# Fitting a nanobody to an Mth938-like domain

Let's begin with the surface the binder covers: a helix that offers two arginines and a patch of alanines and leucine, beside a loop and short helix carrying aspartate, threonine and valine. It belongs to our target, an Mth938-like domain-containing protein from Sphingomonadaceae.

Here is the target: MKDDVFPDGLLLSPVRALAWADAPGVDALTVAALGDLFATESRPEFLLLGTGAGLRQPPRAFVRAVEALGIGVEAMDSRAAARAWGVLRAEDRQIVAALLPL

And here is the starting nanobody: QVQLVESGGGLVQAGGSLRLSCAASGSIASKEFMGWYRQAPGKQRELVAAIIKGYPIKYADSVKGRFTLSRDNAKNTVYLQMNSLKPEDTAVYYCNVADRDDYWGQGTQVTVSS

Predicted complex (target, then binder):
């Protein structure tokens, strides 16, 4: 689990997990790069953002844009984000995740 | 590196209109996010309207139908047309432009009297 390879990154919602084709570097993140991740039945509470092997700050525009859609942003390294995803989904939290590859 | 200067605020009676302008010292054409926030005394700053690249313009529910956000890339300026103003719209209005970095103006006061 913790050493699973995400060669293309990973997009997670309560109903599906998808390879994140052409995932950008953290510095190039845009909401458009998430595809339809936020098109959930109810608005997600927040986005778990995995920034790769270590914590890096996403662009301010990215954070502003996600927050403008009514969705919080929690950034951490991708392994930490994957662990948080498991815990929060076990509690039935309505969240989404975008995990950049290691 | 980008400086933002707001203008167009002031005192207006309820039902009136104001147009806020935010002039940027550099290009806004490539910016991923631009918009207006407001903060009333004793309240948290809240989003009013935003242009998000690739998305429809986002408006706060409280201003939908009354406010219109637009931009003029040739003039590097973002506008907020505010119609049918209410006393509840009284606040300092701040322009925000962002890409990797976050740029804010100093704010312009809007006061709506009944």
């Amino acid at each position: 689990m913790k050493d699973d390879v995400f060669p293309d990154g990973l997009l997670l919602s309560p109903v599906r997990a998808l390879a994140w084709a052409d995932a950008p570097g953290v510095d190039a993140l845009t909401v458009a790069a998430l595809g339809d991740l936020f098109a959930t039945e109810s608005r997600p509470e927040f986005l778990l953002l995995g920034t790769g092997a270590g914590l890096r700050q996403p662009p301010r525009a990215f954070v502003r844009a996600v927050e403008a859609l009514g969705i919080g942003v929690e950034a951490m390294d991708s392994r930490a984000a994957a662990r948080a995803w498991g815990v929060l989904r076990a509690e039935d939290r309505q969240i989404v995740a975008a995990l950049l590859p290691l | 590196q980008v400086q933002l200067v707001e203008s167009g605020g002031g005192l207006v009676q309820a039902g009136g209109s104001l147009r806020l302008s935010c002039a940027a010292s550099g290009s806004i054409a490539s910016k991923e996010f631009m918009g207006w926030y407001r903060q009333a005394p004793g309240k948290q700053r809240e989003l009013v309207a935003a242009i998000i690249k690739g998305y429809p313009i986002k408006y706060a529910d409280s201003v939908k139908g009354r406010f219109t956000l637009s931009r003029d890339n040739a003039k590097n300026t973002v506008y907020l047309q505010m119609n049918s103003l209410k006393p509840e719209d009284t606040a300092v209005y701040y322009c925000n432009v962002a890409d990797r970095d976050d740029y804010w103006g100093q704010g312009t006061q809007v006061t709506v009297s009944s």

All structures and binding outcomes here are computed, not measured. Numbering runs sequentially along each chain, without an antibody scheme, and every mutation is in the binder.

## 1. R100G and D102S

With R100G and D102S, affinity will probably fall sharply. Both sit in CDR3, where Arg100 forms a salt bridge with target Asp27, and Asp102 with target Arg60 and Arg64. Glycine and serine cannot make those bridges, which may be why the variant has no reliable docking position.

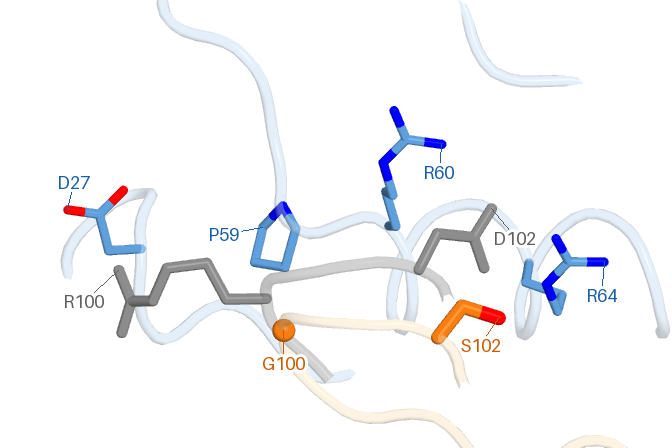
R100G and D102S near target Asp27, Arg60 and Arg64, with old side chains gray, new ones orange and target residues blue. In every panel, a dashed line is a polar contact in that particular model; the text follows the consensus of the predictions, so the two can differ.

## 2. R100V

For R100V, predicted binding is lower. Valine keeps the backbone hydrogen bond to target Arg60 but gives up the bridge to Asp27, apparently with nothing to compensate in this design.

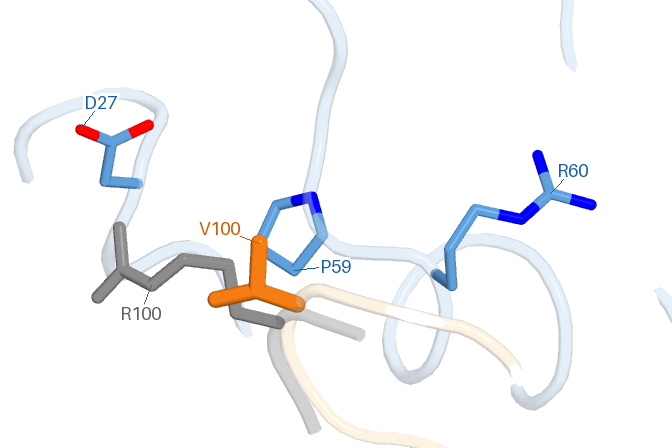
R100V beside target Asp27, Pro59 and Arg60.

## 3. Y55L and D99M

I'd call Y55L with D99M a heavy loser for predicted binding. Tyr55 in CDR2 rests against target Val31 and Leu69, while Asp99 in CDR3 makes backbone hydrogen bonds to target Arg60 and Ala61. The variant's placement is uncertain, and we cannot separate the two mutations.

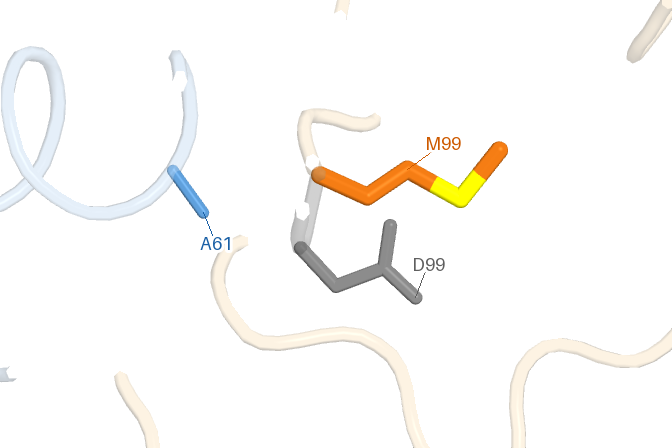
D99M beside target Ala61.

## 4. E32T, Y55S and D102V

The verdict on E32T, Y55S and D102V: predicted affinity is greatly diminished versus the running best. We replace Glu32 in CDR1, which touches target Thr30, along with the Tyr55 ring and the Asp102 charge. No dependable complex emerges, and any of the three could contribute.

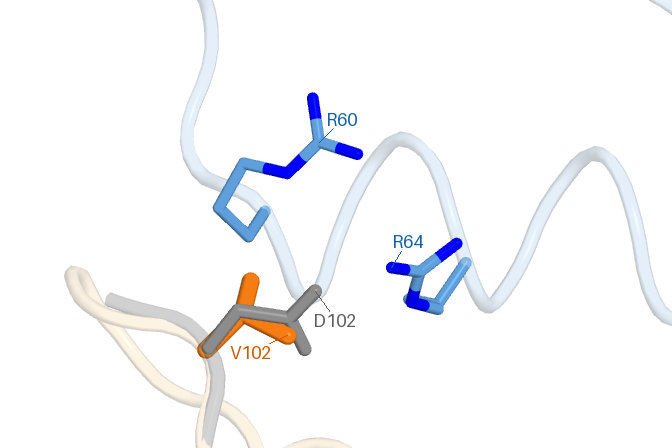
D102V, overlaid on the earlier pose, near target Arg60 and Arg64.

## 5. K58Y

Modelled binding for K58Y seems far weaker than for the running best. Lys58 in CDR2 lies against target Ala68, and with tyrosine the binder finds no convincing position. Perhaps a rigid ring fits poorly where a flexible chain can adjust.

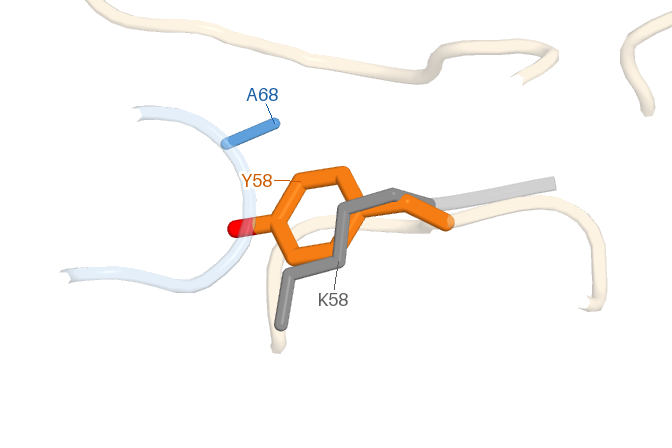
K58Y beside target Ala68.

## 6. K58Q

With K58Q, affinity will probably increase. The contact moves from target Ala68 to Leu69, and a shorter, uncharged, still flexible side chain plausibly suits this nonpolar patch. We carry Gln58 forward in the new running best.

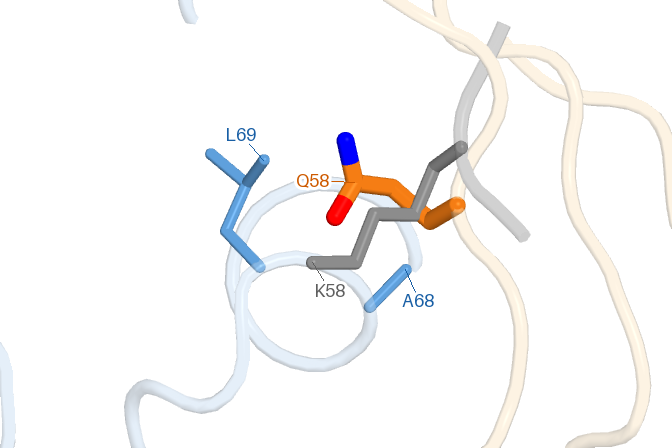
K58Q beside target Ala68 and Leu69.

## 7. Q58L and N96Q

For Q58L with N96Q, computed binding is lower. Leu58 reaches both target Ala68 and Leu69, while Gln96 in CDR3 only grazes target Arg64, as asparagine does. Framework Trp104, however, loses its contact with that arginine, which may outweigh the added nonpolar contact.

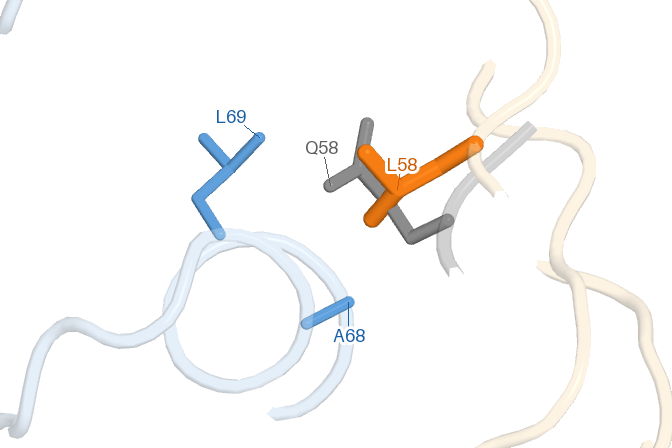
Q58L beside target Ala68 and Leu69.

## 8. E32V and A50I

I'd expect E32V with A50I to be a big loser for binding. Glu32 brushes target Thr30 and Ala61, and Ala50 in CDR2 brushes target Ala68. The variant cannot be placed reliably. Branched side chains might crowd these spots, but such light contacts explain little.

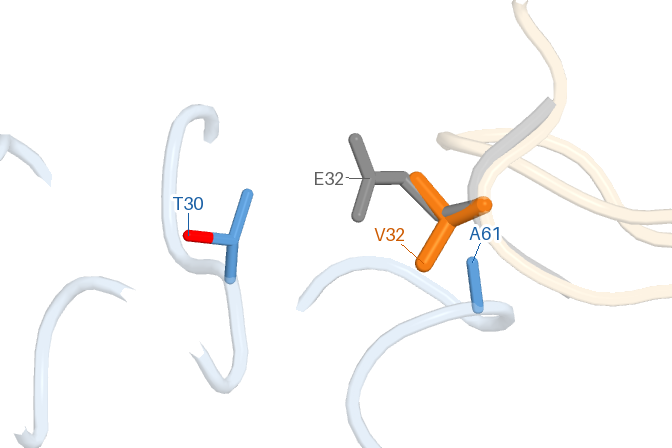
E32V, overlaid on the earlier pose, near target Thr30 and Ala61.

## 9. F33Y and D99N

As for F33Y and D99N, predicted affinity is about retained. In CDR1, Tyr33 covers target Ala61, Arg64, Ala65 and Ala68 just as phenylalanine does. Asn99 keeps the backbone hydrogen bonds, which need no side-chain charge. Trp104 loses its contact with target Arg64, and we keep neither mutation.

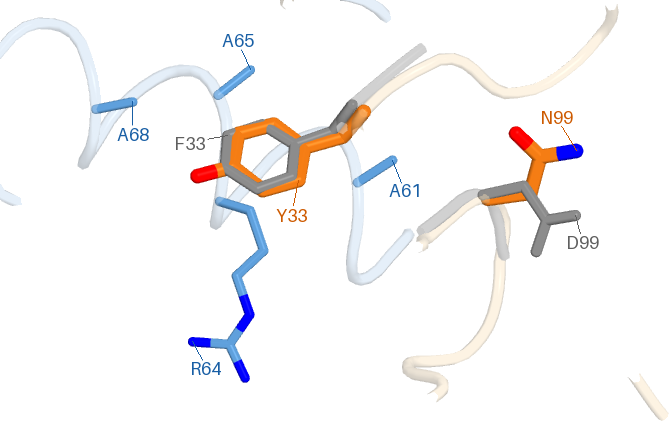
F33Y and D99N against target Ala61, Arg64, Ala65 and Ala68.

## 10. N96Y and R100V

Predicted binding for N96Y with R100V is stronger than for the running best. Tyr96 presses against target Arg64, which asparagine only skims. Val100 trades the Asp27 bridge and Arg60 backbone bond for contact with target Ala28.

The interface rearranges, too. Binder Glu32 now touches target Val31 and hydrogen-bonds to the backbone of Val31 and Ala32. Phe33 and Ala98 let go of target Ala61, and Asp99 of target Arg60. Since R100V alone is unfavorable in step 2, its value seems to depend on its surroundings. Both mutations go forward.

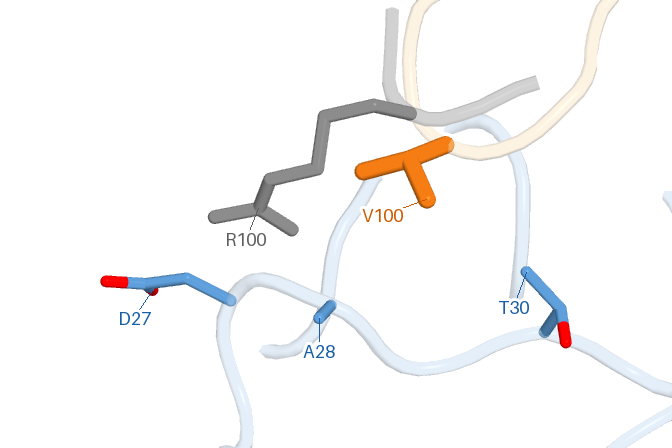
R100V near target Asp27, Ala28 and Thr30, with the old binder overlaid on the new pose.

## 11. K53R

With K53R, affinity will probably stay put. This CDR2 swap preserves the charge, and neither side chain makes lasting contact with the target. The running best is unchanged.

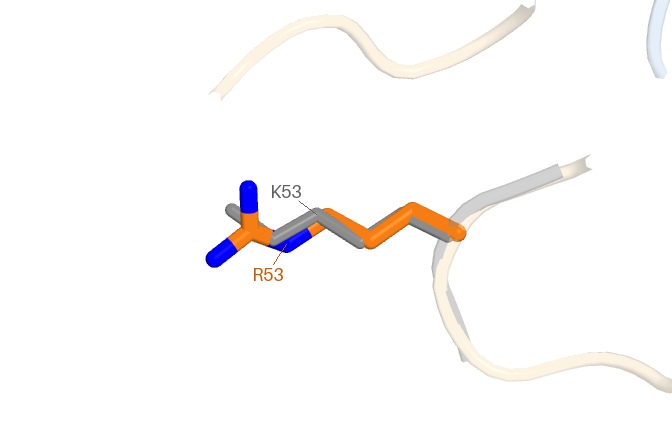
K53R, with no target residue close enough to draw.

## 12. Y55D, Y96F and D99L

For Y55D, Y96F and D99L, predicted binding is much lower, and the docking is unresolved. Tyr55 now lies against target Val31, Phe38 and Leu69, an oily patch unlikely to welcome aspartate. But we also alter Tyr96, beside target Arg64, and Asp99, near target Thr30 and Ala61, so the cause is open.

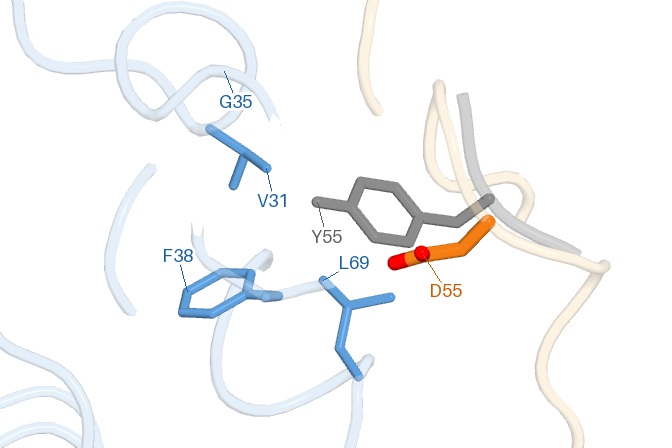
Y55D, overlaid on the earlier pose, near target Val31, Phe38 and Leu69.

## 13. Y55R

I'd call Y55R a major loser for modelled binding. Here position 55 changes alone, and that is enough to leave the binder without a credible pose. I infer that target Val31, Phe38 and Leu69 prefer a broad, uncharged ring.

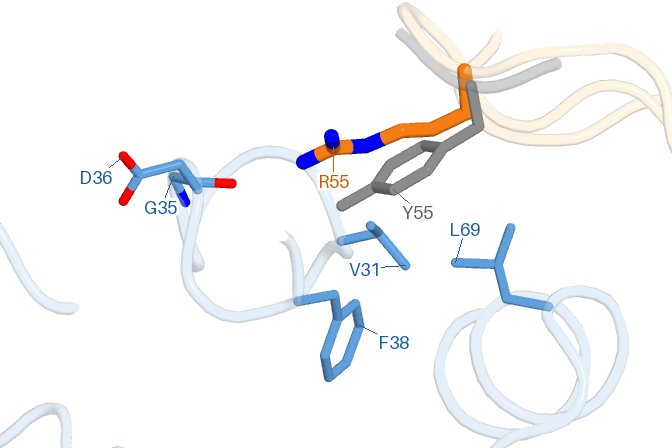
Y55R, overlaid on the earlier pose, near target Val31, Phe38 and Leu69.

## 14. K31F, M34L and K53R

The verdict on K31F, M34L and K53R: predicted affinity improves over the running best. None of these CDR1 and CDR2 positions steadily touches the target, before or after, so contacts don't explain the gain. K53R alone is neutral in step 11, hinting that the CDR1 changes matter, perhaps through loop shape. We carry all three forward.

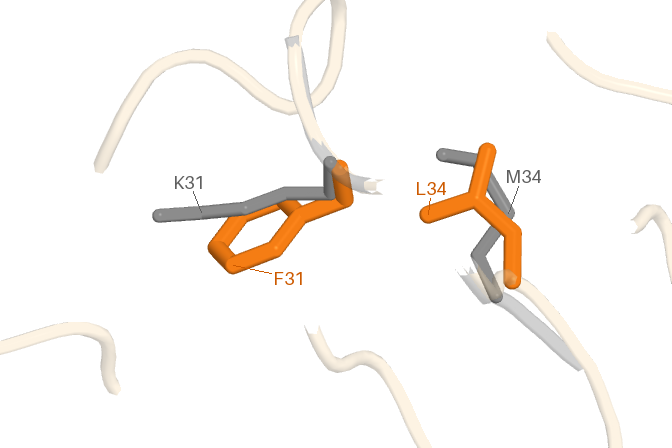
K31F and M34L, with no target residue close enough to draw.

## 15. F33N, Y55E and V100I

Computed binding for F33N, Y55E and V100I seems far below the running best. Polar side chains replace Phe33, on target Arg64, Ala65 and Ala68, and Tyr55, on its oily patch. Val100 grows beside target Ala28. No trustworthy pose results, and I suspect the lost rings, though nothing is isolated.

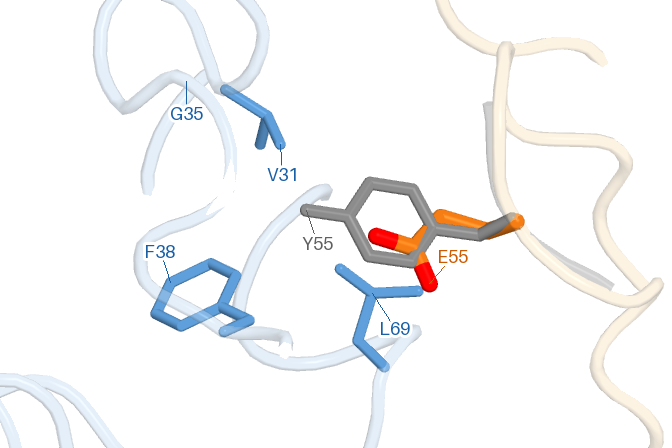
Y55E, overlaid on the earlier pose, near target Val31, Phe38 and Leu69.

## 16. Q58K, Y96N and V100R

With Q58K, Y96N and V100R, affinity will probably drop steeply. These restore the starting residues, and the binder shifts. Arg100 regains target Asp27 and the Arg60 backbone, while Glu32, Phe33 and Ala98 meet target Ala61.

But Lys58 leaves target Leu69 and just grazes Ala68, Asn96 hardly reaches target Arg64, and Glu32 loses its hold on target Val31 and Ala32. The recovered salt bridge apparently cannot cover those losses.

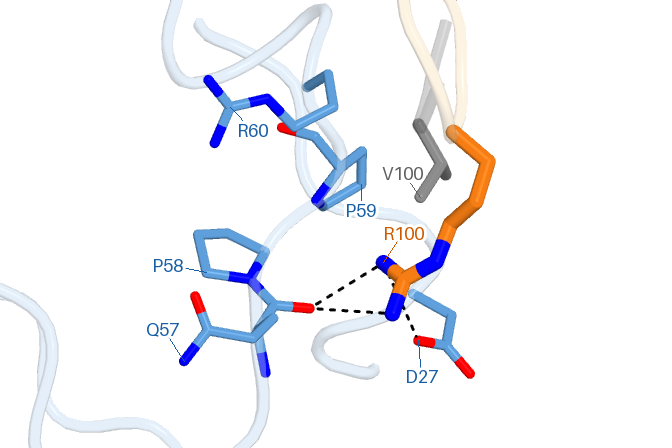
V100R near target Asp27 and Arg60, with the old binder overlaid on the new pose.

## 17. F33L, Y55F and Q58F

For F33L, Y55F and Q58F, predicted binding is far lower. Phe55 preserves tyrosine's contacts, but Leu33 keeps only target Ala65, losing Arg64 and Ala68. Phe58 leaves target Leu69 and only brushes Ala68. Positions 33 and 58 therefore look the likelier causes.

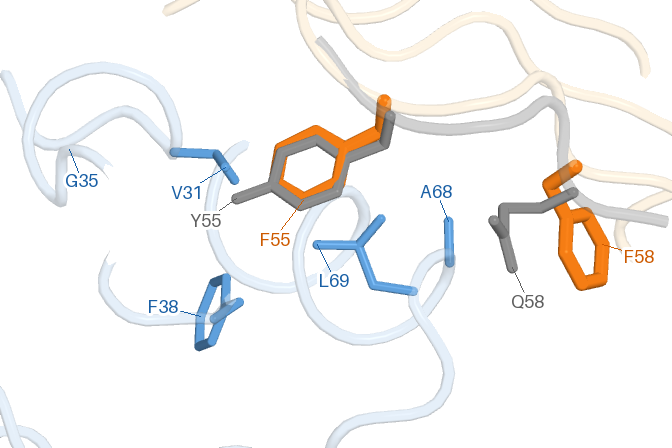
Y55F and Q58F near target Val31, Phe38, Ala68 and Leu69.

## What this target wants

The overall best comes from step 14 and carries K31F, M34L, K53R, K58Q, N96Y and R100V. Its interface is confidently modelled, and its predicted binding is far better than at the start.

Here is its sequence: QVQLVESGGGLVQAGGSLRLSCAASGSIASFEFLGWYRQAPGKQRELVAAIIRGYPIQYADSVKGRFTLSRDNAKNTVYLQMNSLKPEDTAVYYCYVADVDDYWGQGTQVTVSS

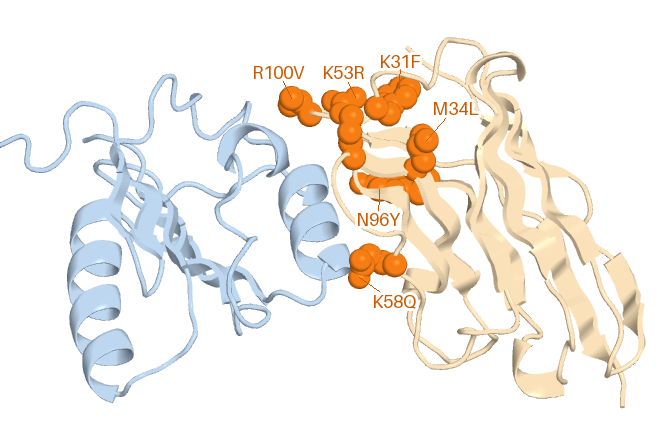
The final complex, with the target pale blue, the binder pale orange and side chains that differ from the start as orange spheres.

The predictions favor aromatic rings on this surface: binder Tyr55 against target Val31, Phe38 and Leu69, Phe33 along the target helix, and Tyr96 with Trp104 at target Arg64. Binder Leu47 and Ile52 add nonpolar cover around target Ala68, and flexible, neutral Gln58 suits target Leu69.

They also favor binder Glu32 bonding to the backbone of target Val31 and Ala32, and a compact Val100 at target Ala28 when Tyr96 accompanies it. They argue against charge at binder position 55, a ring at 58 and, more tentatively, losing the ring at 33 or restoring the salt bridge to target Asp27 at the expense of these other contacts.